# Shaping a nanobody against a Vibrio DUF3024 protein

The starting design is a nanobody whose binding loops, CDR1, CDR2 and CDR3, lie across a helix and the neighbouring strands of its target, a DUF3024 domain-containing protein from Vibrio.

Target: MISELEWRRITKRAEELCHYRNESVPVAQGKACFDFGETHVVFSKAVFSVDSMHCSHMYDVAKLIFYKDKREWRLFVRRLSTNNEQPEWKPHTSTPRSQDPIQLIELIEKDKEECIWV

Starting design: QVQLVESGGGLVQAGGSLRLSCAASGLFSFLLNMAWFRRAPGKEREFVAAIINFNGSTYYADSVKGRFTISRDHAKNTVSLQMNSLRPEDTAVYYCAALRPGFFFGIRRPDGYDYWGQGTRVTVSA

Backbone model:
Amino acid sequence: MISELEWRRITKRAEELCHYRNESVPVAQGKACFDFGETHVVFSKAVFSVDSMHCSHMYDVAKLIFYKDKREWRLFVRRLSTNNEQPEWKPHTSTPRSQDPIQLIELIEKDKEECIWV
Amino acid sequence: QVQLVESGGGLVQAGGSLRLSCAASGLFSFLLNMAWFRRAPGKEREFVAAIINFNGSTYYADSVKGRFTISRDHAKNTVSLQMNSLRPEDTAVYYCAALRPGFFFGIRRPDGYDYWGQGTRVTVSA
Repeated sequence: MISELEWRRITKRAEELCHYRNESVPVAQGKACFDFGETHVVFSKAVFSVDSMHCSHMYDVAKLIFYKDKREWRLFVRRLSTNNEQPEWKPHTSTPRSQDPIQLIELIEKDKEECIWV
Repeated sequence: QVQLVESGGGLVQAGGSLRLSCAASGLFSFLLNMAWFRRAPGKEREFVAAIINFNGSTYYADSVKGRFTISRDHAKNTVSLQMNSLRPEDTAVYYCAALRPGFFFGIRRPDGYDYWGQGTRVTVSA
């Protein structure tokens, strides 16, 4: 079970990621946001209409899933289809898992391979 | 399911003070971004104040800035609105509203909030 203290750490770090990204990236590229449940965190880009009052489209880019039996977090990345295939969730190539979800959120933020926020 | 319960409303003379409180309960309620809205007779809901959970940032409507203070007690999982220098035009039903973290858009808009209290009435007599 993920404790309240751990959820405070996770959501604080996720909000920092979204805040800093949204200050430095044009709105036209989508705003970073996240949602979460008891065992997962999903990061997305929110695309807004011209009036900036309504989100017209949400695109999930990364997710963390907690595996209770192994007590570890796993990082998945979603690639946009470059052809006729549907986007799929794939493990992050270099760091697919960690016991510290903050490490994985930092990887999502830095996106060194430029494959998450494309 | 998140539940929000407001308290602290009442009748007060102009120039007086009142402190509203909102207790949050339910799954993930300790993570909520919290806000106060109000509805005066014959008007639509308007933004009053908000406090952001992850960094403690506060936001106020221009009409209340300098007079009202929003604050958070994480141990009690409550948000409070200290209302000073009250005026008759502050008369309204005050609503506590909440939004889970992850989406900061429209913090001043009522349709941006997922959870609402039942409201507490504040009457400021001349």

Numbering is sequential along each chain, and residues are the binder's unless marked as the target's. In CDR1, Phe28, Phe30 and Leu31 gather around target Trp7. In CDR2, Phe54 rests along the helix. In CDR3, Arg100 forms a salt bridge with target Asp35, Gly102 pairs backbones with target Phe34, and Phe103 and Phe105 cover target Phe48.

All structures and binding changes here are computed, and none was measured. Each mutant is built on the template, the best design so far.

## 1. Along CDR3

What do Arg100→Ile, Phe104→His, Phe105→Tyr and Arg109→Met do?

Result: A large predicted loss, with no reliable placement on the target. Isoleucine cannot keep Arg100's salt bridge to target Asp35, one plausible cost among these swaps.

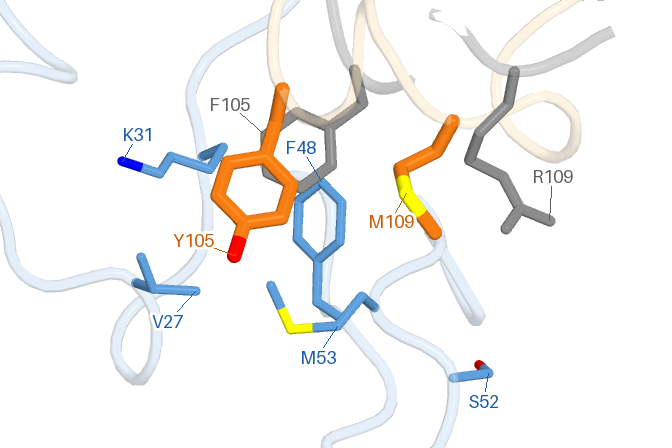
Phe105→Tyr and Arg109→Met near target Lys31, Phe48 and Met53, with old side chains gray, new ones orange and target residues blue. These views use one predicted model apiece and draw its polar contacts as dashes; the discussion ignores those that don't recur across predictions.

## 2. Polar groups in CDR1

How do Phe28→Asp, Leu31→Thr and Phe105→Trp fare?

Result: The mutant badly underperforms in silico, and its position is uncertain. Phe28 and Leu31 cover target Trp7 and Phe36 in the template, and smaller polar groups probably shield those rings poorly.

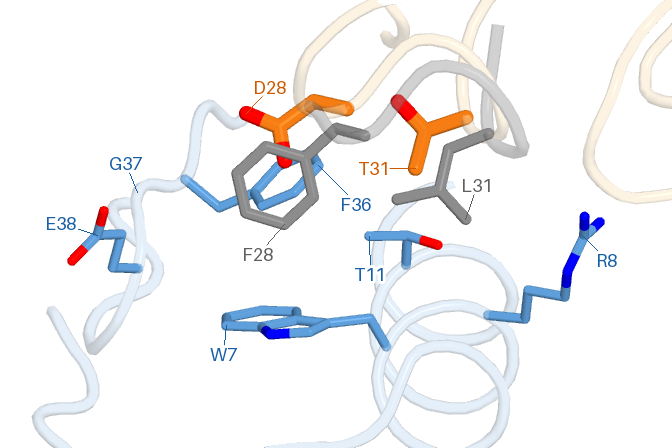
Leu31→Thr and Phe28→Asp beside target Trp7, Arg8 and Phe36.

## 3. Exchanging phenylalanines

What follows from Phe28→Gly, Phe103→Asn and Phe105→Ile?

Result: Binding is far less likely, by the model, and no clear pose emerges. Rings disappear opposite both target Trp7 and target Phe48, possibly loosening CDR1 and CDR3 together.

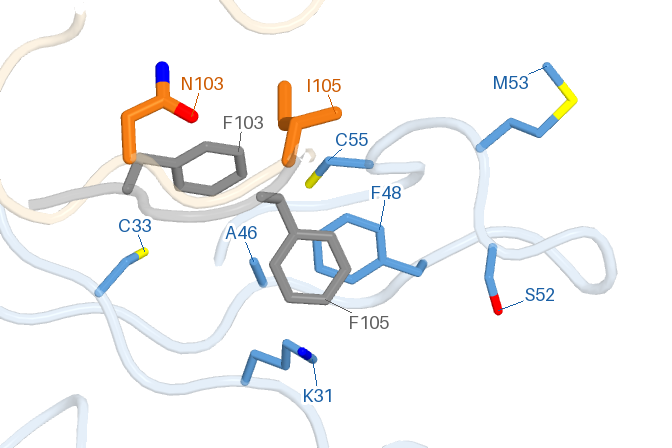
Phe105→Ile and Phe103→Asn near target Lys31, Cys33 and Phe48.

## 4. Arginines and rings

What about Phe28→Gly, Arg100→Ser, Phe105→Trp and Arg109→Pro?

Result: The predicted loss is large, with no dependable docking. Glycine has no side chain to lay against target Trp7, and serine has no charge to pair with target Asp35. Either could matter.

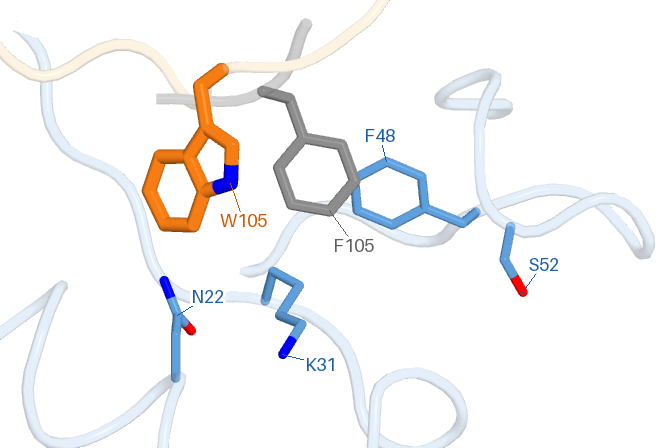
Phe105→Trp beside target Lys31 and Phe48.

## 5. Tyrosines in two loops

Do Phe28→Glu, Phe30→Tyr, Gly102→Tyr and Phe104→Leu help or hurt?

Result: They leave the nanobody much less likely to bind, by the model, and its pose unresolved. Glutamate may suit target Trp7 and Phe36 poorly, while tyrosine adds bulk where Gly102 meets the target strand.

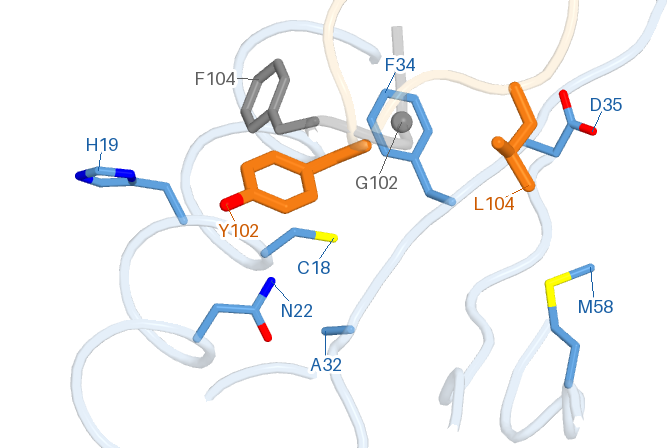
Gly102→Tyr and Phe104→Leu near target Cys18, Phe34 and Asp35.

## 6. Reworking the rings

How does the template respond to Phe28→Asn, Phe30→His, Pro101→Leu and Phe103→Trp?

Result: A large predicted loss, without a trustworthy pose. Pro101 normally nestles against target Thr11, Glu15, Phe34 and Phe36. Replacing it may relax CDR3 just as CDR1 becomes more polar.

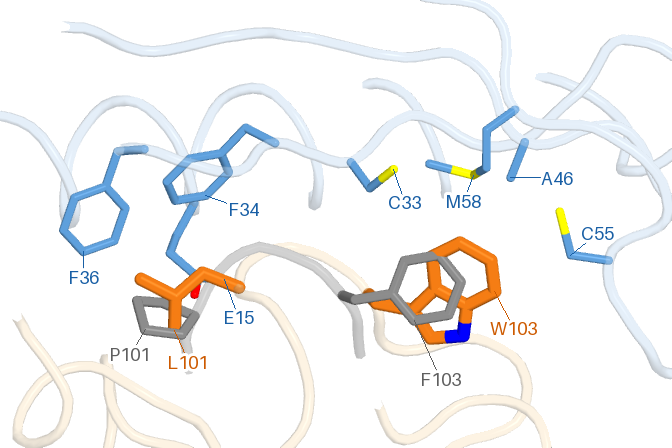
Phe103→Trp and Pro101→Leu near target Cys33, Phe34 and Phe36.

## 7. Across the loops

What happens with Asn33→Asp, Phe54→Ile, Pro101→Ser and Gly102→Phe?

Result: This mutant underperforms heavily in silico and cannot be placed with confidence. Asn33, in CDR1, grazes target Glu15, so aspartate could be repelled. The Phe54 ring on the helix is also gone.

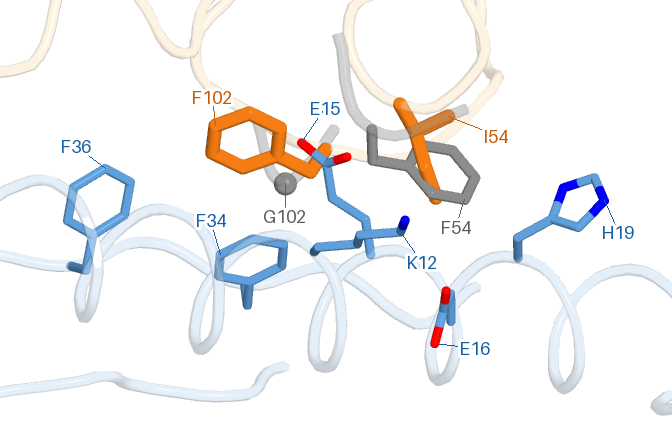
Phe54→Ile and Gly102→Phe near target Glu15, His19 and Phe34.

## 8. CDR2 and CDR3 together

What do Asn55→Asp, Gly106→Leu and Ile107→Tyr bring?

Result: A predicted gain, and this mutant becomes the template. None of these positions touches the target steadily, before or after. Elsewhere, Asn33 gains a hydrogen bond to target Glu15 and Ile52 settles against it, while Phe28 and Phe30 shed some contacts. The benefit may be indirect, through loop shape.

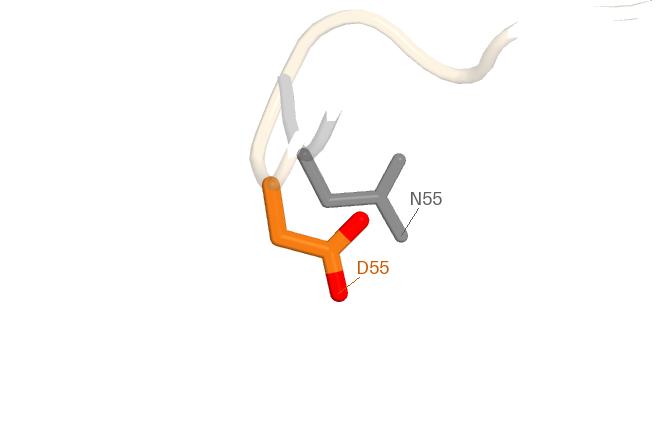
Asn55→Asp, with no target residue near enough to draw.

## 9. A phenylalanine from each loop

How do Phe28→Met, Phe54→Ile and Phe104→Asp compare?

Result: The mutant is far less likely to bind, by the model, and lacks a clear pose. It gives up rings facing target Trp7 and His19, and Asp104 could place an acid near target Glu15.

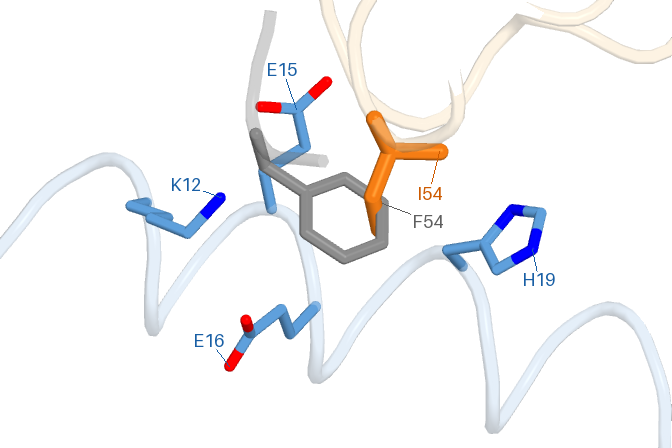
Phe54→Ile beside target Lys12, Glu15, Glu16 and His19.

## 10. Aspartates and a proline

What comes of Asn33→Asp, Gly56→Asp and Arg109→Pro?

Result: A large predicted loss. Asn33's hydrogen bond to target Glu15 gives way to neighbouring negative charges, and the pose shifts. Neither Asp56 nor Pro109 makes steady contact, so repulsion is the likeliest explanation.

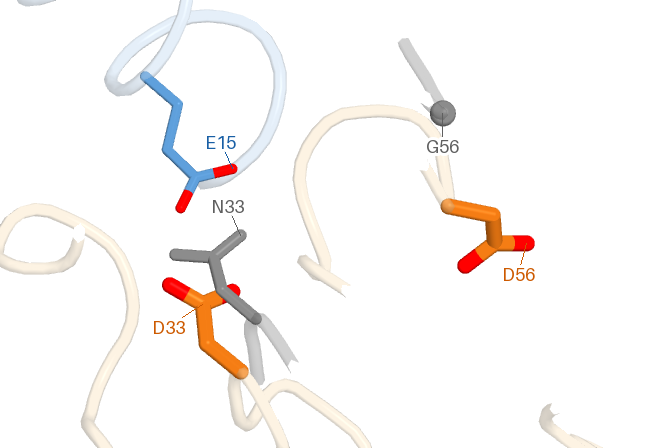
Asn33→Asp and Gly56→Asp, shown with target Glu15.

## 11. Aliphatic chains and an acid

Where do Leu31→Met, Asn33→Asp, Phe54→Leu and Phe103→Leu lead?

Result: The mutant greatly underperforms in silico, with no settled pose. Aspartate again removes a hydrogen-bond donor facing target Glu15, though altered packing on the helix and strands may contribute.

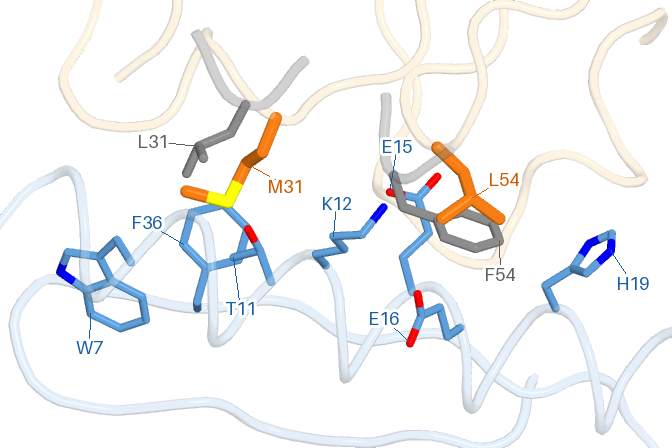
Phe54→Leu and Leu31→Met near target Trp7, Glu15 and His19.

## 12. Aspartate, threonine and proline

What is the effect of Gly56→Asp, Phe104→Thr and Arg109→Pro?

Result: The mutant outperforms the template in silico and replaces it. Where Phe104 only brushes target Glu15, Thr104 tucks against target Glu15, Cys18 and Phe34. Pro109 rests on target Met53 and His54, while Asp56 stays free. In the shifted pose, Asn53 takes over from Asn33 in bonding to target Glu15, and Gly102 pairs backbones with target Phe34.

Mutant 10 shares the swaps at 56 and 109, so the contrast points to adding Thr104, avoiding Asp33, or both.

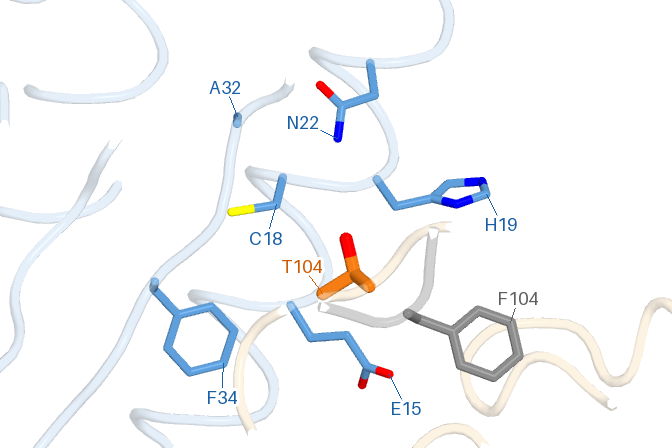
Phe104→Thr beside target Glu15, Cys18 and Phe34.

## 13. Charges and CDR1

Do Leu27→Tyr, Phe28→Leu, Asn53→Arg and Leu106→Glu help or hurt?

Result: A large predicted loss. Arg53 makes a salt bridge with target Glu15, and Glu106 bonds to the backbone of target Cys55. However, the pose moves, Gly102 loses its backbone pairing and Thr104 leaves target Glu15. Attractive new bonds apparently need not make up for a disturbed fit.

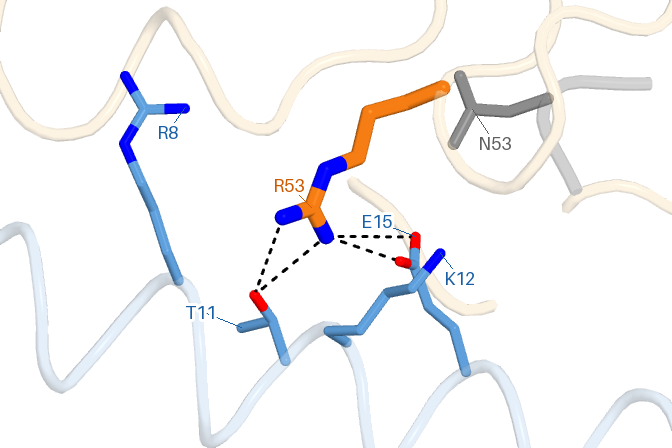
Asn53→Arg near target Thr11 and Glu15.

## 14. Larger aromatics

How do Phe30→Trp, Phe54→Tyr and Gly102→Tyr fare?

Result: Binding is less likely, by the model. Trp30 reaches target Trp7, Tyr54 hydrogen-bonds to target Tyr20, and Tyr102 bonds to target Glu15 while keeping the backbone pairing. Yet Thr104 loses target Cys18 and Phe34, suggesting that the added bulk displaces it.

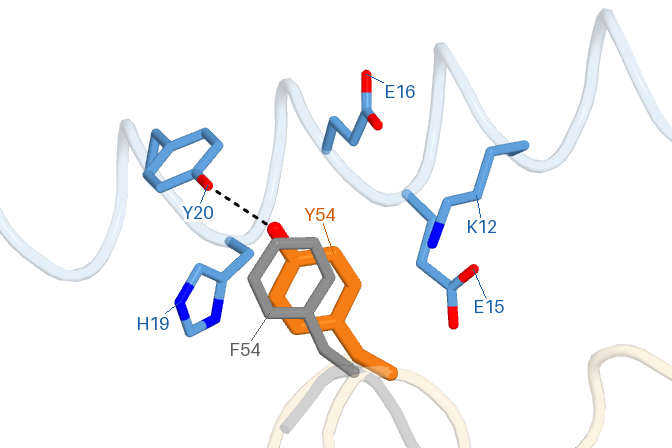
Phe54→Tyr beside target Glu16, His19 and Tyr20.

## 15. Isoleucine, tryptophan and lysine

What happens with Leu27→Ile, Phe54→Trp and Thr104→Lys?

Result: The mutant underperforms in silico. Lys104 finds no steady contact, perhaps being too long and charged for threonine's niche. The pose shifts, Trp54 meets target Lys12 instead of target Tyr20, and Asn53 loses its hydrogen bond.

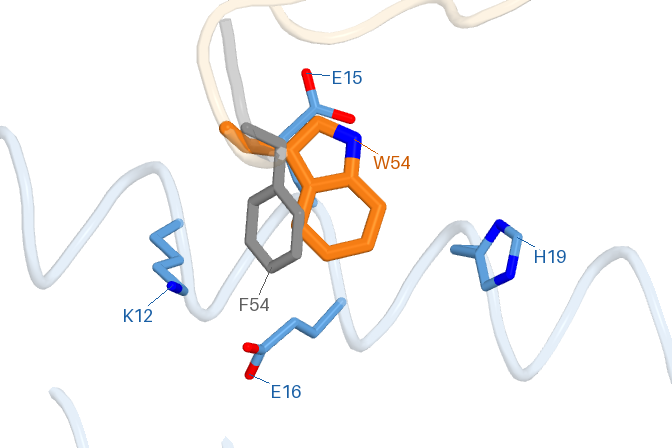
Phe54→Trp near target Lys12, Glu15 and His19, with the old binder laid onto the new pose.

## 16. Adjusting lengths

What about Phe30→Val, Leu31→Thr, Asn53→Gln and Thr104→Ser?

Result: A predicted loss. In a shifted pose, Thr31 misses target Glu15 and Phe34, and Gln53 leans on target Lys12 rather than bonding to target Glu15. Ser104 keeps little contact, hinting that threonine's methyl group matters.

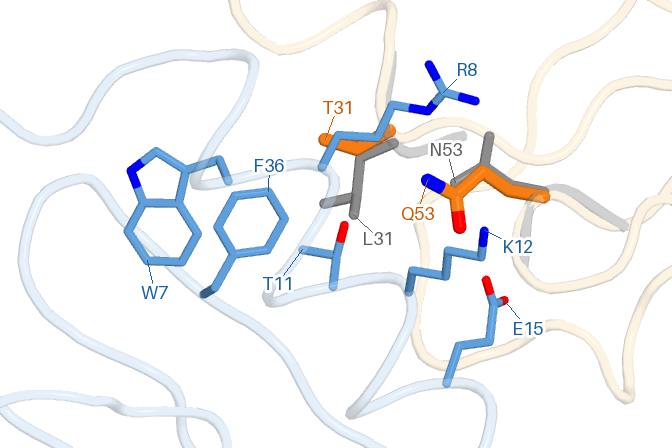
Leu31→Thr and Asn53→Gln near target Thr11, Lys12 and Glu15, with the old binder laid onto the new pose.

## 17. Tyrosine, valine and lysine

What do Phe30→Tyr, Gly102→Val and Thr104→Lys do?

Result: The nanobody is far less likely to bind, by the model. Val102 gains packing but loses the backbone bond to target Phe34, possibly because its branched side chain restricts the loop. Lys104 retains only target Phe34, and Tyr30 only target Arg8.

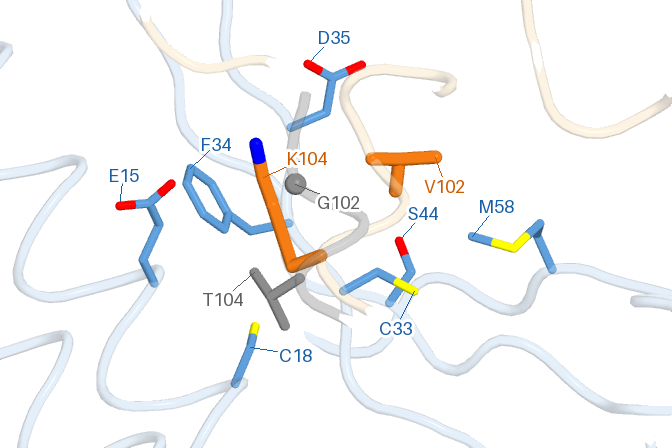
Thr104→Lys and Gly102→Val near target Cys18, Phe34 and Asp35.

## 18. Polar positions

How do Asn53→Ser, Ser57→Arg, Asp111→Glu and Asp114→Ala compare?

Result: A predicted gain, and the swaps are kept. In CDR2, Ser53 preserves the hydrogen bond to target Glu15, while Arg57 reaches target Glu23 for a salt bridge where serine has no steady contact. In CDR3, Glu111 and Ala114 have no steady partners, but Arg100 and Thr104 gain bonds to the backbones of target Phe34 and Ala32, respectively. These polar links may explain the gain, though no swap is tested alone.

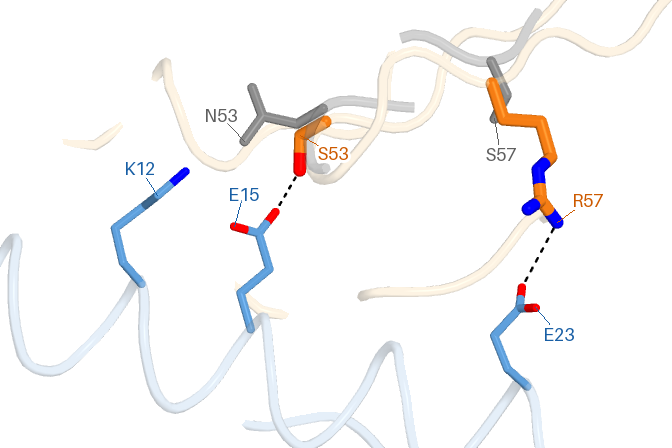
Asn53→Ser and Ser57→Arg near target Glu15 and Glu23.

## The final design

Mutant 18 is the best overall and far outperforms the start in silico. It carries the swaps of mutants 8, 12 and 18.

Final design: QVQLVESGGGLVQAGGSLRLSCAASGLFSFLLNMAWFRRAPGKEREFVAAIISFDDRTYYADSVKGRFTISRDHAKNTVSLQMNSLRPEDTAVYYCAALRPGFTFLYRPPEGYAYWGQGTRVTVSA

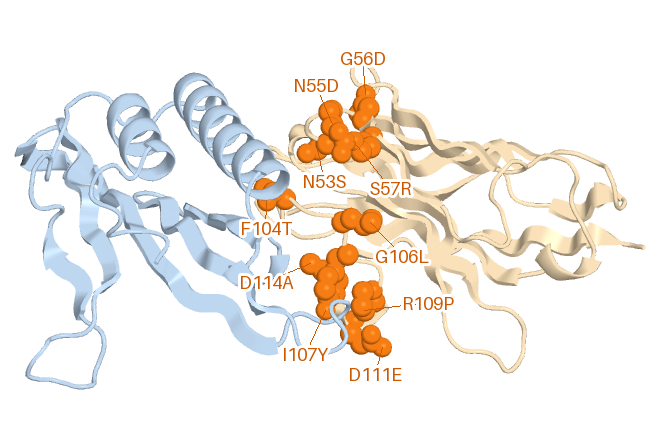
The final complex, with the target pale blue, the binder pale orange and side chains that differ from the start as orange spheres.

## What this target wants

Because swaps come in groups, preferences at single positions are inferences. The predictions favor hydrophobic cover from Phe28 and Leu31 around target Trp7 and Phe36, Phe54 against target His19 and Tyr20, and the rings of Phe105 and Tyr107 around target Phe48.

Along the strands, they favor a compact CDR3 core, with Arg100 beside target Asp35, Pro101 on target Phe36, Gly102 paired with target Phe34, and small, branched Thr104 against target Cys18. On the acidic stretch of helix, they favor a short hydrogen-bond donor at binder position 53 for target Glu15, and Arg57 for target Glu23.

The predictions disfavor an acid at binder position 33, small or polar replacements at 28, bulk at 102 and lysine at 104. Extra contacts also tend not to pay in the model when they disturb the fit of Gly102 and Thr104.